User: The target is a Cyanovirin-N domain-containing protein from Aspergillaceae: MAFHKSSQNITLKDNHILTGNCRTRKNAWLYSEIDLNKYLGNVNGKFHWGDNSFTKSASQVHLALEGGEGRPMLHAQLNDRHGGVQSASVDLGESIRNEGGELVFRPVGS

The starting antibody Fv is: VH: QVQLVQSGAEVKKPGASVKVSCKAFGYTSFSYLLHWVRQAPGQGLEWVGWINMQNGNTNYAQKFQGRVTMTRDTSISTAYMELSRLRSDDTAVYYCARERRQKPPLGIWGQGTMVTVSS VL: DIQMTQSPSSVSASVGDRVTIACRASESIEKYVNWYQQRPGKAPQLLIYAASTLESGVPSRFSGSGSGTDFTLTINSLQPEDFATYYCQQDDTERDTFGGGTKLEIK

Modelled complex:
Amino acid sequence: MAFHKSSQNITLKDNHILTGNCRTRKNAWLYSEIDLNKYLGNVNGKFHWGDNSFTKSASQVHLALEGGEGRPMLHAQLNDRHGGVQSASVDLGESIRNEGGELVFRPVGS
Amino acid sequence: QVQLVQSGAEVKKPGASVKVSCKAFGYTSFSYLLHWVRQAPGQGLEWVGWINMQNGNTNYAQKFQGRVTMTRDTSISTAYMELSRLRSDDTAVYYCARERRQKPPLGIWGQGTMVTVSS
Amino acid sequence: DIQMTQSPSSVSASVGDRVTIACRASESIEKYVNWYQQRPGKAPQLLIYAASTLESGVPSRFSGSGSGTDFTLTINSLQPEDFATYYCQQDDTERDTFGGGTKLEIK
């Protein structure tokens, strides 16, 4: 199940800590945090899963719940390699899952 | 290394109540379910219920609805199970056990609290 | 609530034997079955979770299999320390359910 469909109070703390109250199979809600800086980086003005520390070269970082299903979109201004800044976004649901009430990173092709 | 340490044995008369405690050591998070499981002498394991240590929400086995109350005090990392209107067939060892942080099974168990109900 | 029927209720076996213990759920619980070992006078200890995943530190002679409604615990080449009572448990739903237990005795 996509984590936003099974979680409440999805927020972003300190620009890099994704938080939520995540549902378990027992229909209990458990608070969970995951540090996106461990799993998400900036490659030439674009978000890149499997890298780290995206906030070191980011500004205007915010989370928005978008579309009719409330997709958890991370937005930032990311520095590129040419001294410029790119507006970037990523759907956190691509690689973040709710497993048993805990937010976890699931790398693609692992 | 989380440890669960339970309160000592209790002897009660029928009709009384008993309150068993379960204190967690070596742990700083309350984002887990704490379960209570009992075992009558010579019998199998019987699930009583769980409490969400963070928000206090509970779920009880149907058999115990109306007689069991589970609470917790996060300031001392302690969960409680109170069973009222005791009967002789409530005589059992009562265990607390917790779900592992990333896995739901009961991987950490308290030592058990014997509750004896006799006239 | 989901009922877990465990069989046999007891089994006698010798060191070195293979033993298989069965557990049946009253409705599908996918893979959400756990197995516990309990020695006399001790709290239960988790052996296997999610039907077939061995808990850390559990000897490889223990294995679990099954999905849906029918599950087994197998102990290959029994050791003296394996004579204990074994319980299955479902944790698929809001309320847990244990099987009745299987006492494994030395022949």

What does the binding site look like?

Reply: It centres on two positive target loop residues, R25 and K26, and the strand that follows, numbering each chain sequentially. Light-chain D91 and D96 form salt bridges with R25 and K26, respectively. Heavy-chain L33 and W50 rest against target K26 and A28, while heavy-chain N52 hydrogen-bonds to the backbone of target W29. All structures and outcomes here are computed predictions, untested by experiment.

User: Does the variant with light-chain Y32->D and D92->Y outperform the starting design?

Reply: No, it is predicted to underperform badly. Light-chain Y32 lies against target R25, which D92 only grazes, and the variant has no reliable pose. Losing the ring beside the arginine may matter, but the two substitutions cannot be separated.

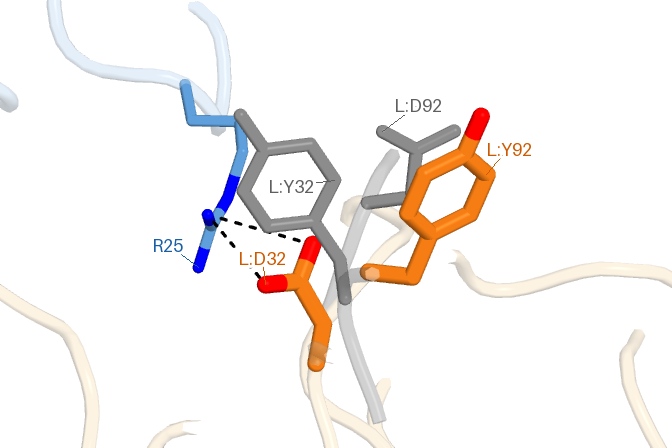
Light-chain Y32->D and D92->Y near target R25, with old side chains gray, new ones orange and target residues blue. Dashes in these pictures mark polar contacts in a single prediction; the discussion ignores those that don't recur across predictions.

User: Should I expect heavy-chain W50->V and R101->P to leave binding intact, or change it?

Reply: Expect a large change for the worse. Heavy-chain W50 covers target K26 and A28, while R101 just brushes target E102. The variant cannot be placed confidently. Valine offers less packing surface and proline restricts the backbone, so either could be responsible.

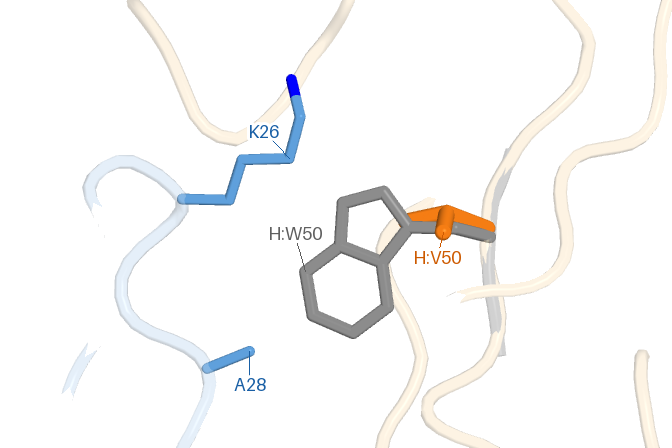
Heavy-chain W50->V, overlaid on the earlier pose, with target K26 and A28.

User: If the binder carries heavy-chain Q102->R and light-chain D92->G, does binding get stronger?

Reply: Yes, predicted binding strengthens, making this the best design so far. Heavy-chain Q102 hardly reaches target E102, whereas arginine lies along target L30 and hydrogen-bonds to the Y31 backbone. Light-chain position 92 still only grazes target R25, and light-chain E94 loses its hydrogen bond to target N27. The arginine plausibly helps, though its effect is not isolated.

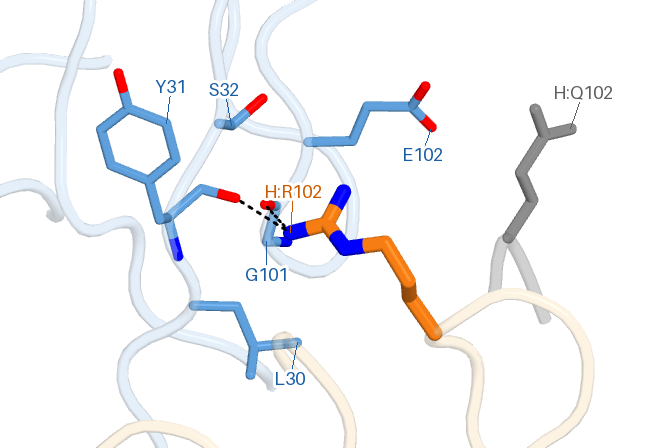
Heavy-chain Q102->R with target L30, Y31 and E102.

User: Quick question: does light-chain D91->S improve binding?

Reply: No, it is predicted to bind worse. Aspartate makes a salt bridge and a backbone hydrogen bond with target R25, while serine merely skims K26. Hydrogen bonds gained by heavy-chain Q54 and light-chain E94 apparently fail to compensate in this design.

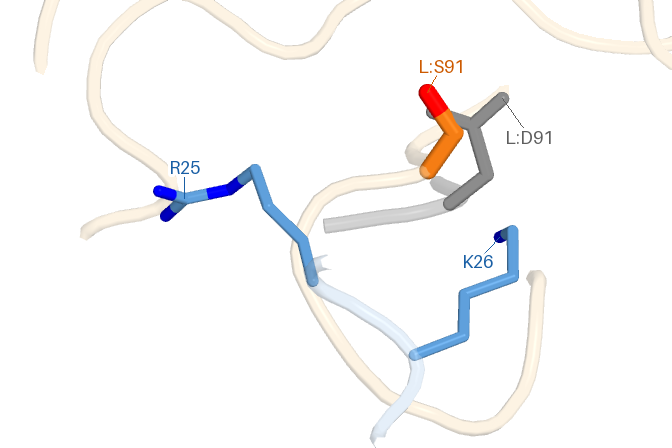
Light-chain D91->S with target R25 and K26.

User: Does heavy-chain S31->D outperform the best design so far?

Reply: No, its predicted binding is far worse. Serine sits at the edge of target L30 and Y31, and aspartate leaves no dependable pose. A charge may be unwelcome beside those largely nonpolar residues, but such faint contacts do not establish the cause.

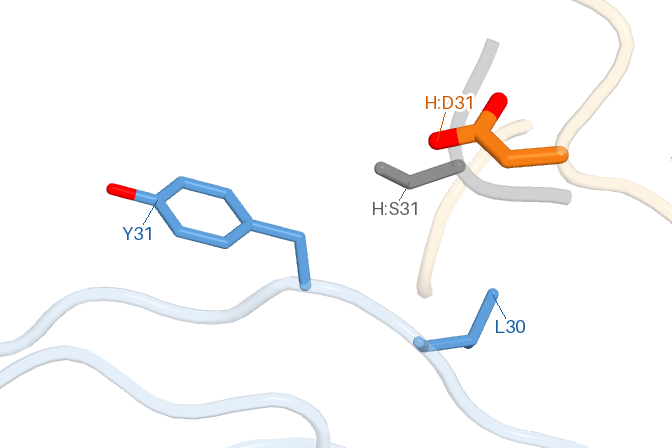
Heavy-chain S31->D with target L30 and Y31.

User: Should I expect heavy-chain R102->K to leave binding intact?

Reply: Yes, predicted binding is about the same, and arginine stays. Lysine gives up the contacts with target L30 and Y31 and only brushes E102. This suggests that positive charge matters more here than those particular contacts.

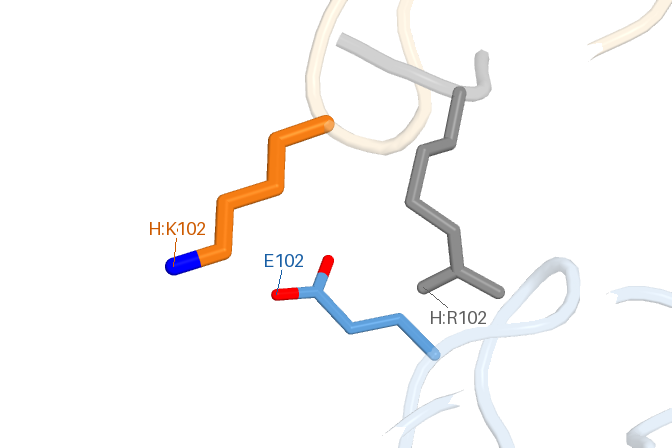
Heavy-chain R102->K with target E102.

User: With heavy-chain R102->W and light-chain D91->E, does binding get stronger?

Reply: No, it is predicted to weaken sharply. Tryptophan trades arginine's contacts with target L30 and Y31 for packing against S32, G101 and E102. Glutamate keeps the bonds to target R25 and adds a salt bridge to K26. The contacts alone do not explain the drop, though losing a positive charge near target E102 may contribute.

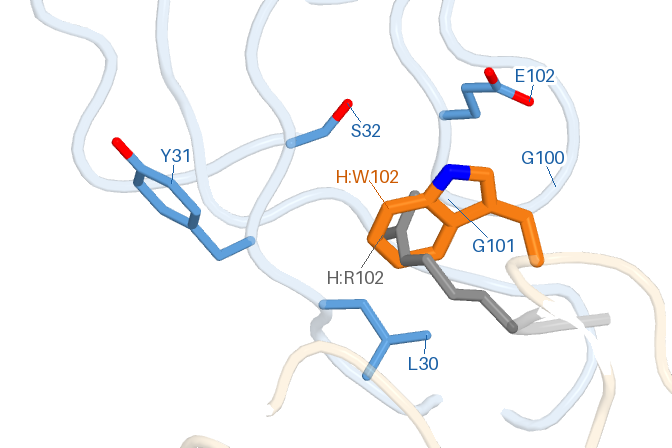
Heavy-chain R102->W with target L30, Y31, S32, G101 and E102.

User: Does heavy-chain N55->D make it bind better?

Reply: Yes, predicted binding goes up, and the substitution is carried forward. Both residues make only slight contact with target W29. However, neighbouring heavy-chain Q54 now leans on target L30 and hydrogen-bonds to N21 and the Y31 backbone, so the benefit looks indirect.

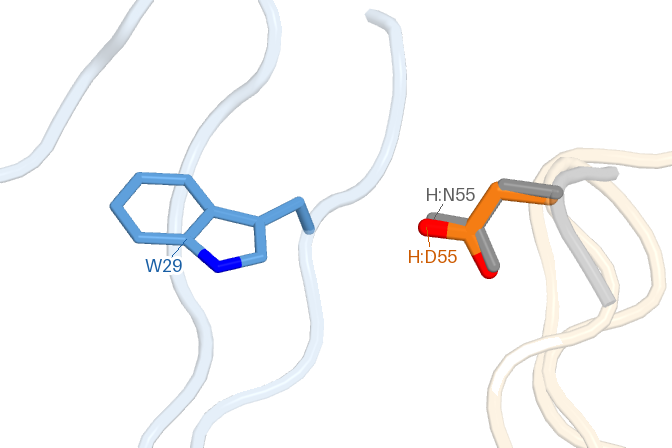
Heavy-chain N55->D with target W29.

User: Does the variant with light-chain Y32->L and E94->Y outperform that design?

Reply: No, it is predicted to underperform. Leucine preserves the packing against target R25, and tyrosine that against K26 and N27, without a hydrogen bond to N27. Light-chain D91 also loses its backbone hydrogen bonds to target R25 and K26. Poorer polar contact may be the cost, from either substitution or both.

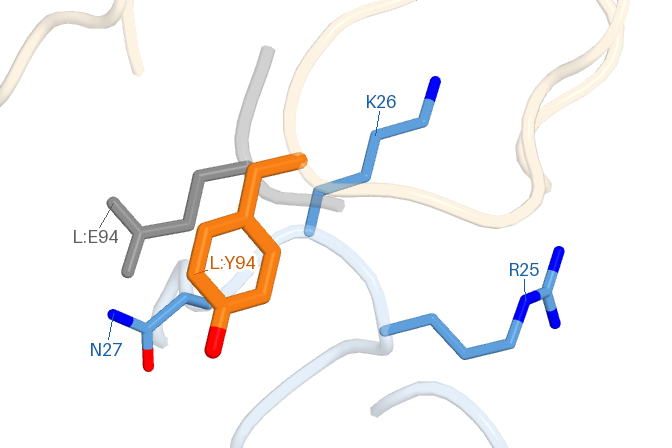
Light-chain E94->Y with target R25, K26 and N27.

User: Should I expect light-chain D91->S together with T93->N to change binding?

Reply: Yes, the predicted change is for the better, and this becomes the best design so far. Serine again gives up the bonds to target R25, and asparagine, like threonine, only skims R25 and K26. Elsewhere, heavy-chain E99 gains packing and a salt bridge with target K26, and heavy-chain R101 settles against target L30, although heavy-chain R102 loses its bond to target Y31. Since light-chain D91->S alone fares worse in an earlier design, its effect seems to depend on context, perhaps light-chain N93 or heavy-chain D55.

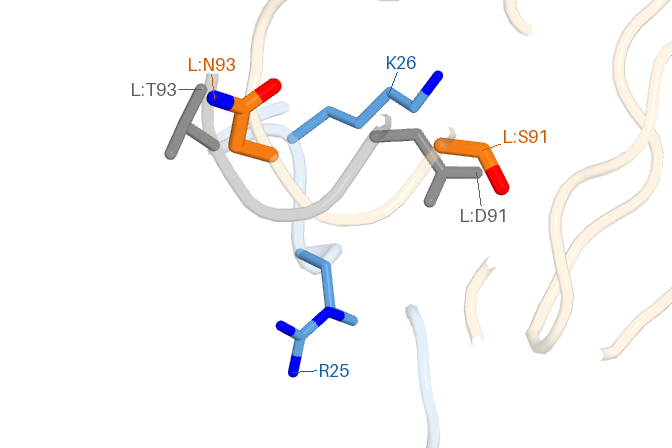
Light-chain D91->S and T93->N with target R25 and K26.

User: If the binder carries heavy-chain E99->Q and R101->H, does binding strengthen?

Reply: No, modelled binding weakens greatly. Heavy-chain E99 pairs with target K26, while R101 lies against target L30 and hydrogen-bonds to the backbones of Y31 and G101. Neither replacement holds a steady contact, and heavy-chain R102 loses its salt bridge to target E99. Both substitutions remove a charge, and either could drive the loss.

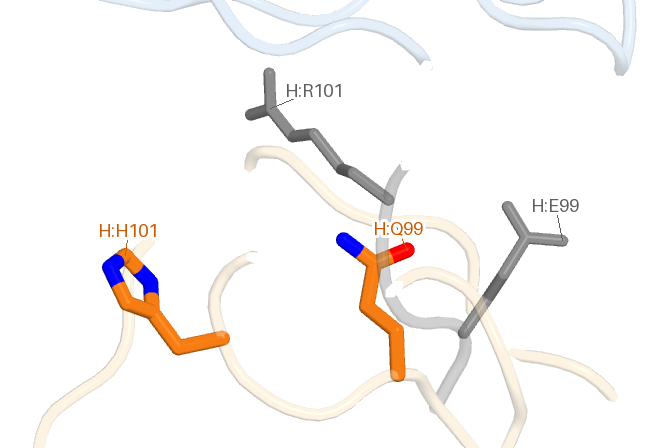
Heavy-chain E99->Q and R101->H.

User: Do heavy-chain S31->A and R101->K improve binding?

Reply: No, predicted binding is worse. Alanine, like serine, hardly meets target L30 and Y31. Lysine loses arginine's packing and backbone bonds, only grazing target E102, and the bridge from heavy-chain R102 to target E99 goes too. Charge alone seems insufficient at heavy-chain 101, though alanine may share the blame.

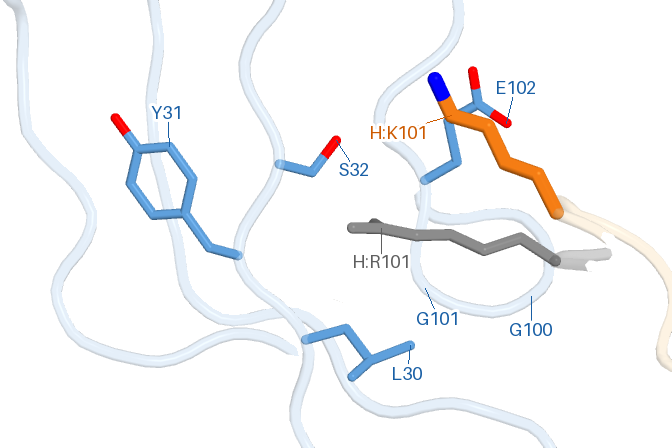
Heavy-chain R101->K with target L30, Y31, G101 and E102.

User: Does the variant with heavy-chain W50->Q and R101->V outperform the best design so far?

Reply: No, it is predicted to fall far short, with no trustworthy pose. It removes both the ring against target K26 and A28 and the arginine that reaches target L30, Y31 and G101. Glutamine lacks that broad surface, and valine's side chain cannot hydrogen-bond, so both may hurt.

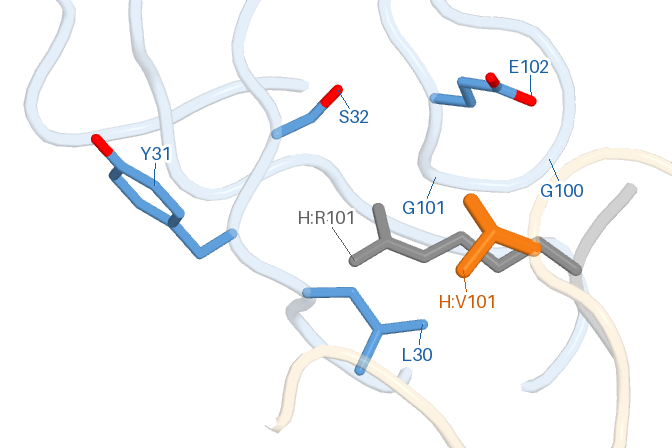
Heavy-chain R101->V with target L30, Y31 and G101.

User: Should I expect heavy-chain R101->Y to leave binding intact, or change it?

Reply: Expect it to get much worse. Tyrosine keeps none of arginine's hold on target L30, Y31 and G101. The salt bridges from heavy-chain E99 to target K26 and from heavy-chain R102 to target E99 also disappear. This single substitution suggests that arginine both grips the target and positions its own loop.

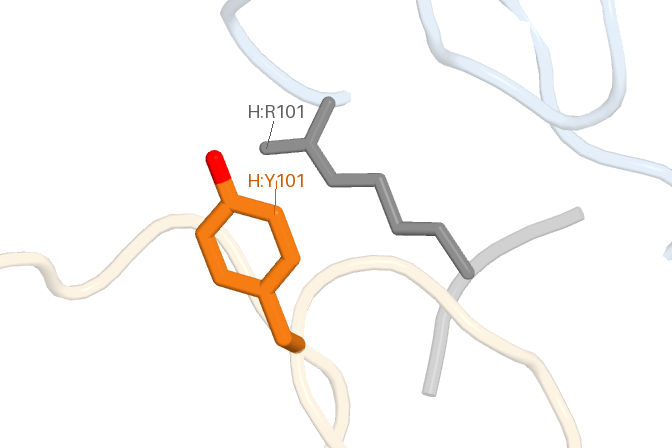
Heavy-chain R101->Y.

User: With heavy-chain L33->D and light-chain N93->V, does binding get stronger?

Reply: No, it is predicted to be far weaker, and no clear pose emerges. Heavy-chain L33 nestles against target K26 and A28, whereas light-chain N93 is peripheral. Putting a carboxylate into that packed spot is the likelier cause, though it is not tested alone.

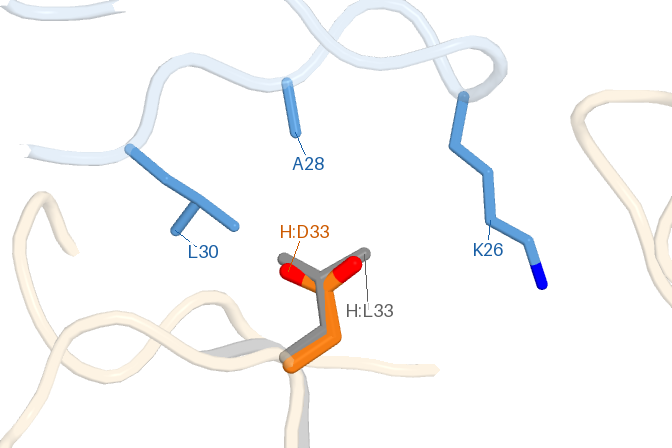
Heavy-chain L33->D, overlaid on the earlier pose, with target K26, A28 and L30.

User: Do heavy-chain R100->N and R102->Q make it bind better?

Reply: No, computed binding is worse. Heavy-chain position 100 has no lasting target contact either way. Heavy-chain R102 forms salt bridges with target E99 and E102, despite the like charge of target R106 nearby. Glutamine offers only packing and a hydrogen bond with target E102, so the lost charge pairing probably contributes.

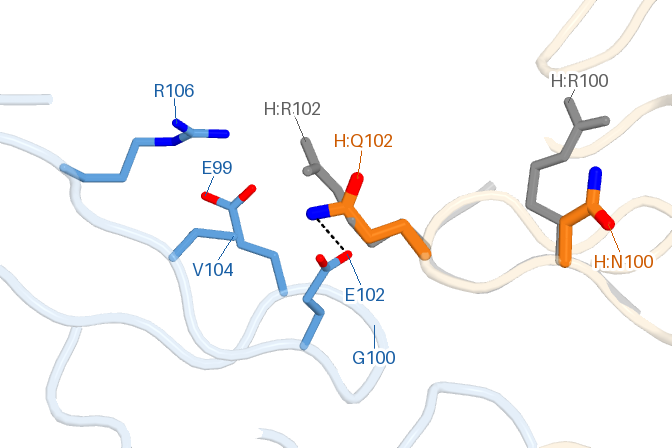
Heavy-chain R100->N and R102->Q with target E99, E102 and R106.

User: Does the variant with heavy-chain R102->T and light-chain S91->W outperform the best design so far?

Reply: No, it is predicted to underperform by a wide margin. Short, neutral threonine loses the bridges to target E99 and E102, and heavy-chain R101 no longer rests on target L30. Tryptophan, like serine, makes only glancing contact with the target loop. The lost bridges may explain this, but the added bulk could also matter.

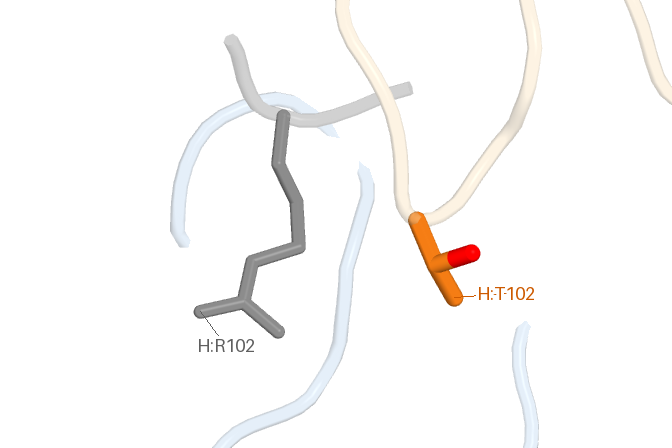
Heavy-chain R102->T.

User: Which design is best overall?

Reply: The one carrying heavy-chain N55->D and Q102->R with light-chain D91->S, D92->G and T93->N. It is predicted to bind far better than the start, with a confidently modelled interface.

Its sequence is: VH: QVQLVQSGAEVKKPGASVKVSCKAFGYTSFSYLLHWVRQAPGQGLEWVGWINMQDGNTNYAQKFQGRVTMTRDTSISTAYMELSRLRSDDTAVYYCARERRRKPPLGIWGQGTMVTVSS VL: DIQMTQSPSSVSASVGDRVTIACRASESIEKYVNWYQQRPGKAPQLLIYAASTLESGVPSRFSGSGSGTDFTLTINSLQPEDFATYYCQQSGNERDTFGGGTKLEIK

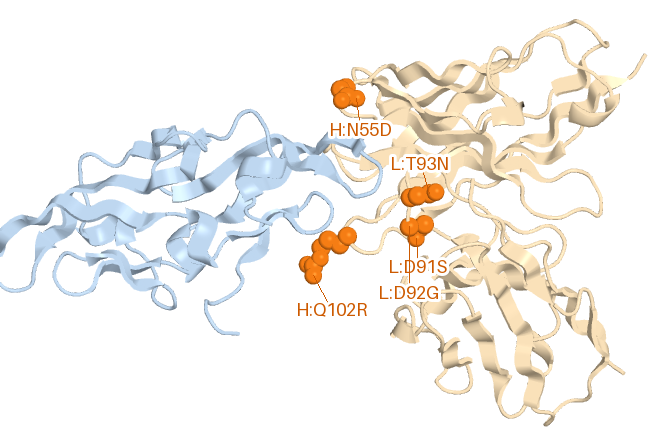
The final complex, with the target pale blue, the binder pale orange and side chains that differ from the start as orange spheres.

User: What does this target want from a binder?

Reply: The predictions favor surrounding target K26 with nonpolar packing from heavy-chain L33, W50 and P104, and negative charge from heavy-chain E99 and light-chain D96. Target R25 takes the ring of light-chain Y32 and a backbone hydrogen bond from light-chain G92, while light-chain E94 sits against target K26 and N27. Along the target strand, polar heavy-chain N52 and Q54 bond to the backbone, apparently helped by heavy-chain D55.

They also favor arginine specifically at heavy-chain 101, for packing and backbone bonds, and a long positive side chain at heavy-chain 102, facing target E99 and E102. They argue against replacing heavy-chain R101 or putting aspartate at heavy-chain 31. On the less certain evidence of paired substitutions, they also disfavor aspartate at heavy-chain 33, smaller residues at heavy-chain 50 and neutral ones at heavy-chain 102.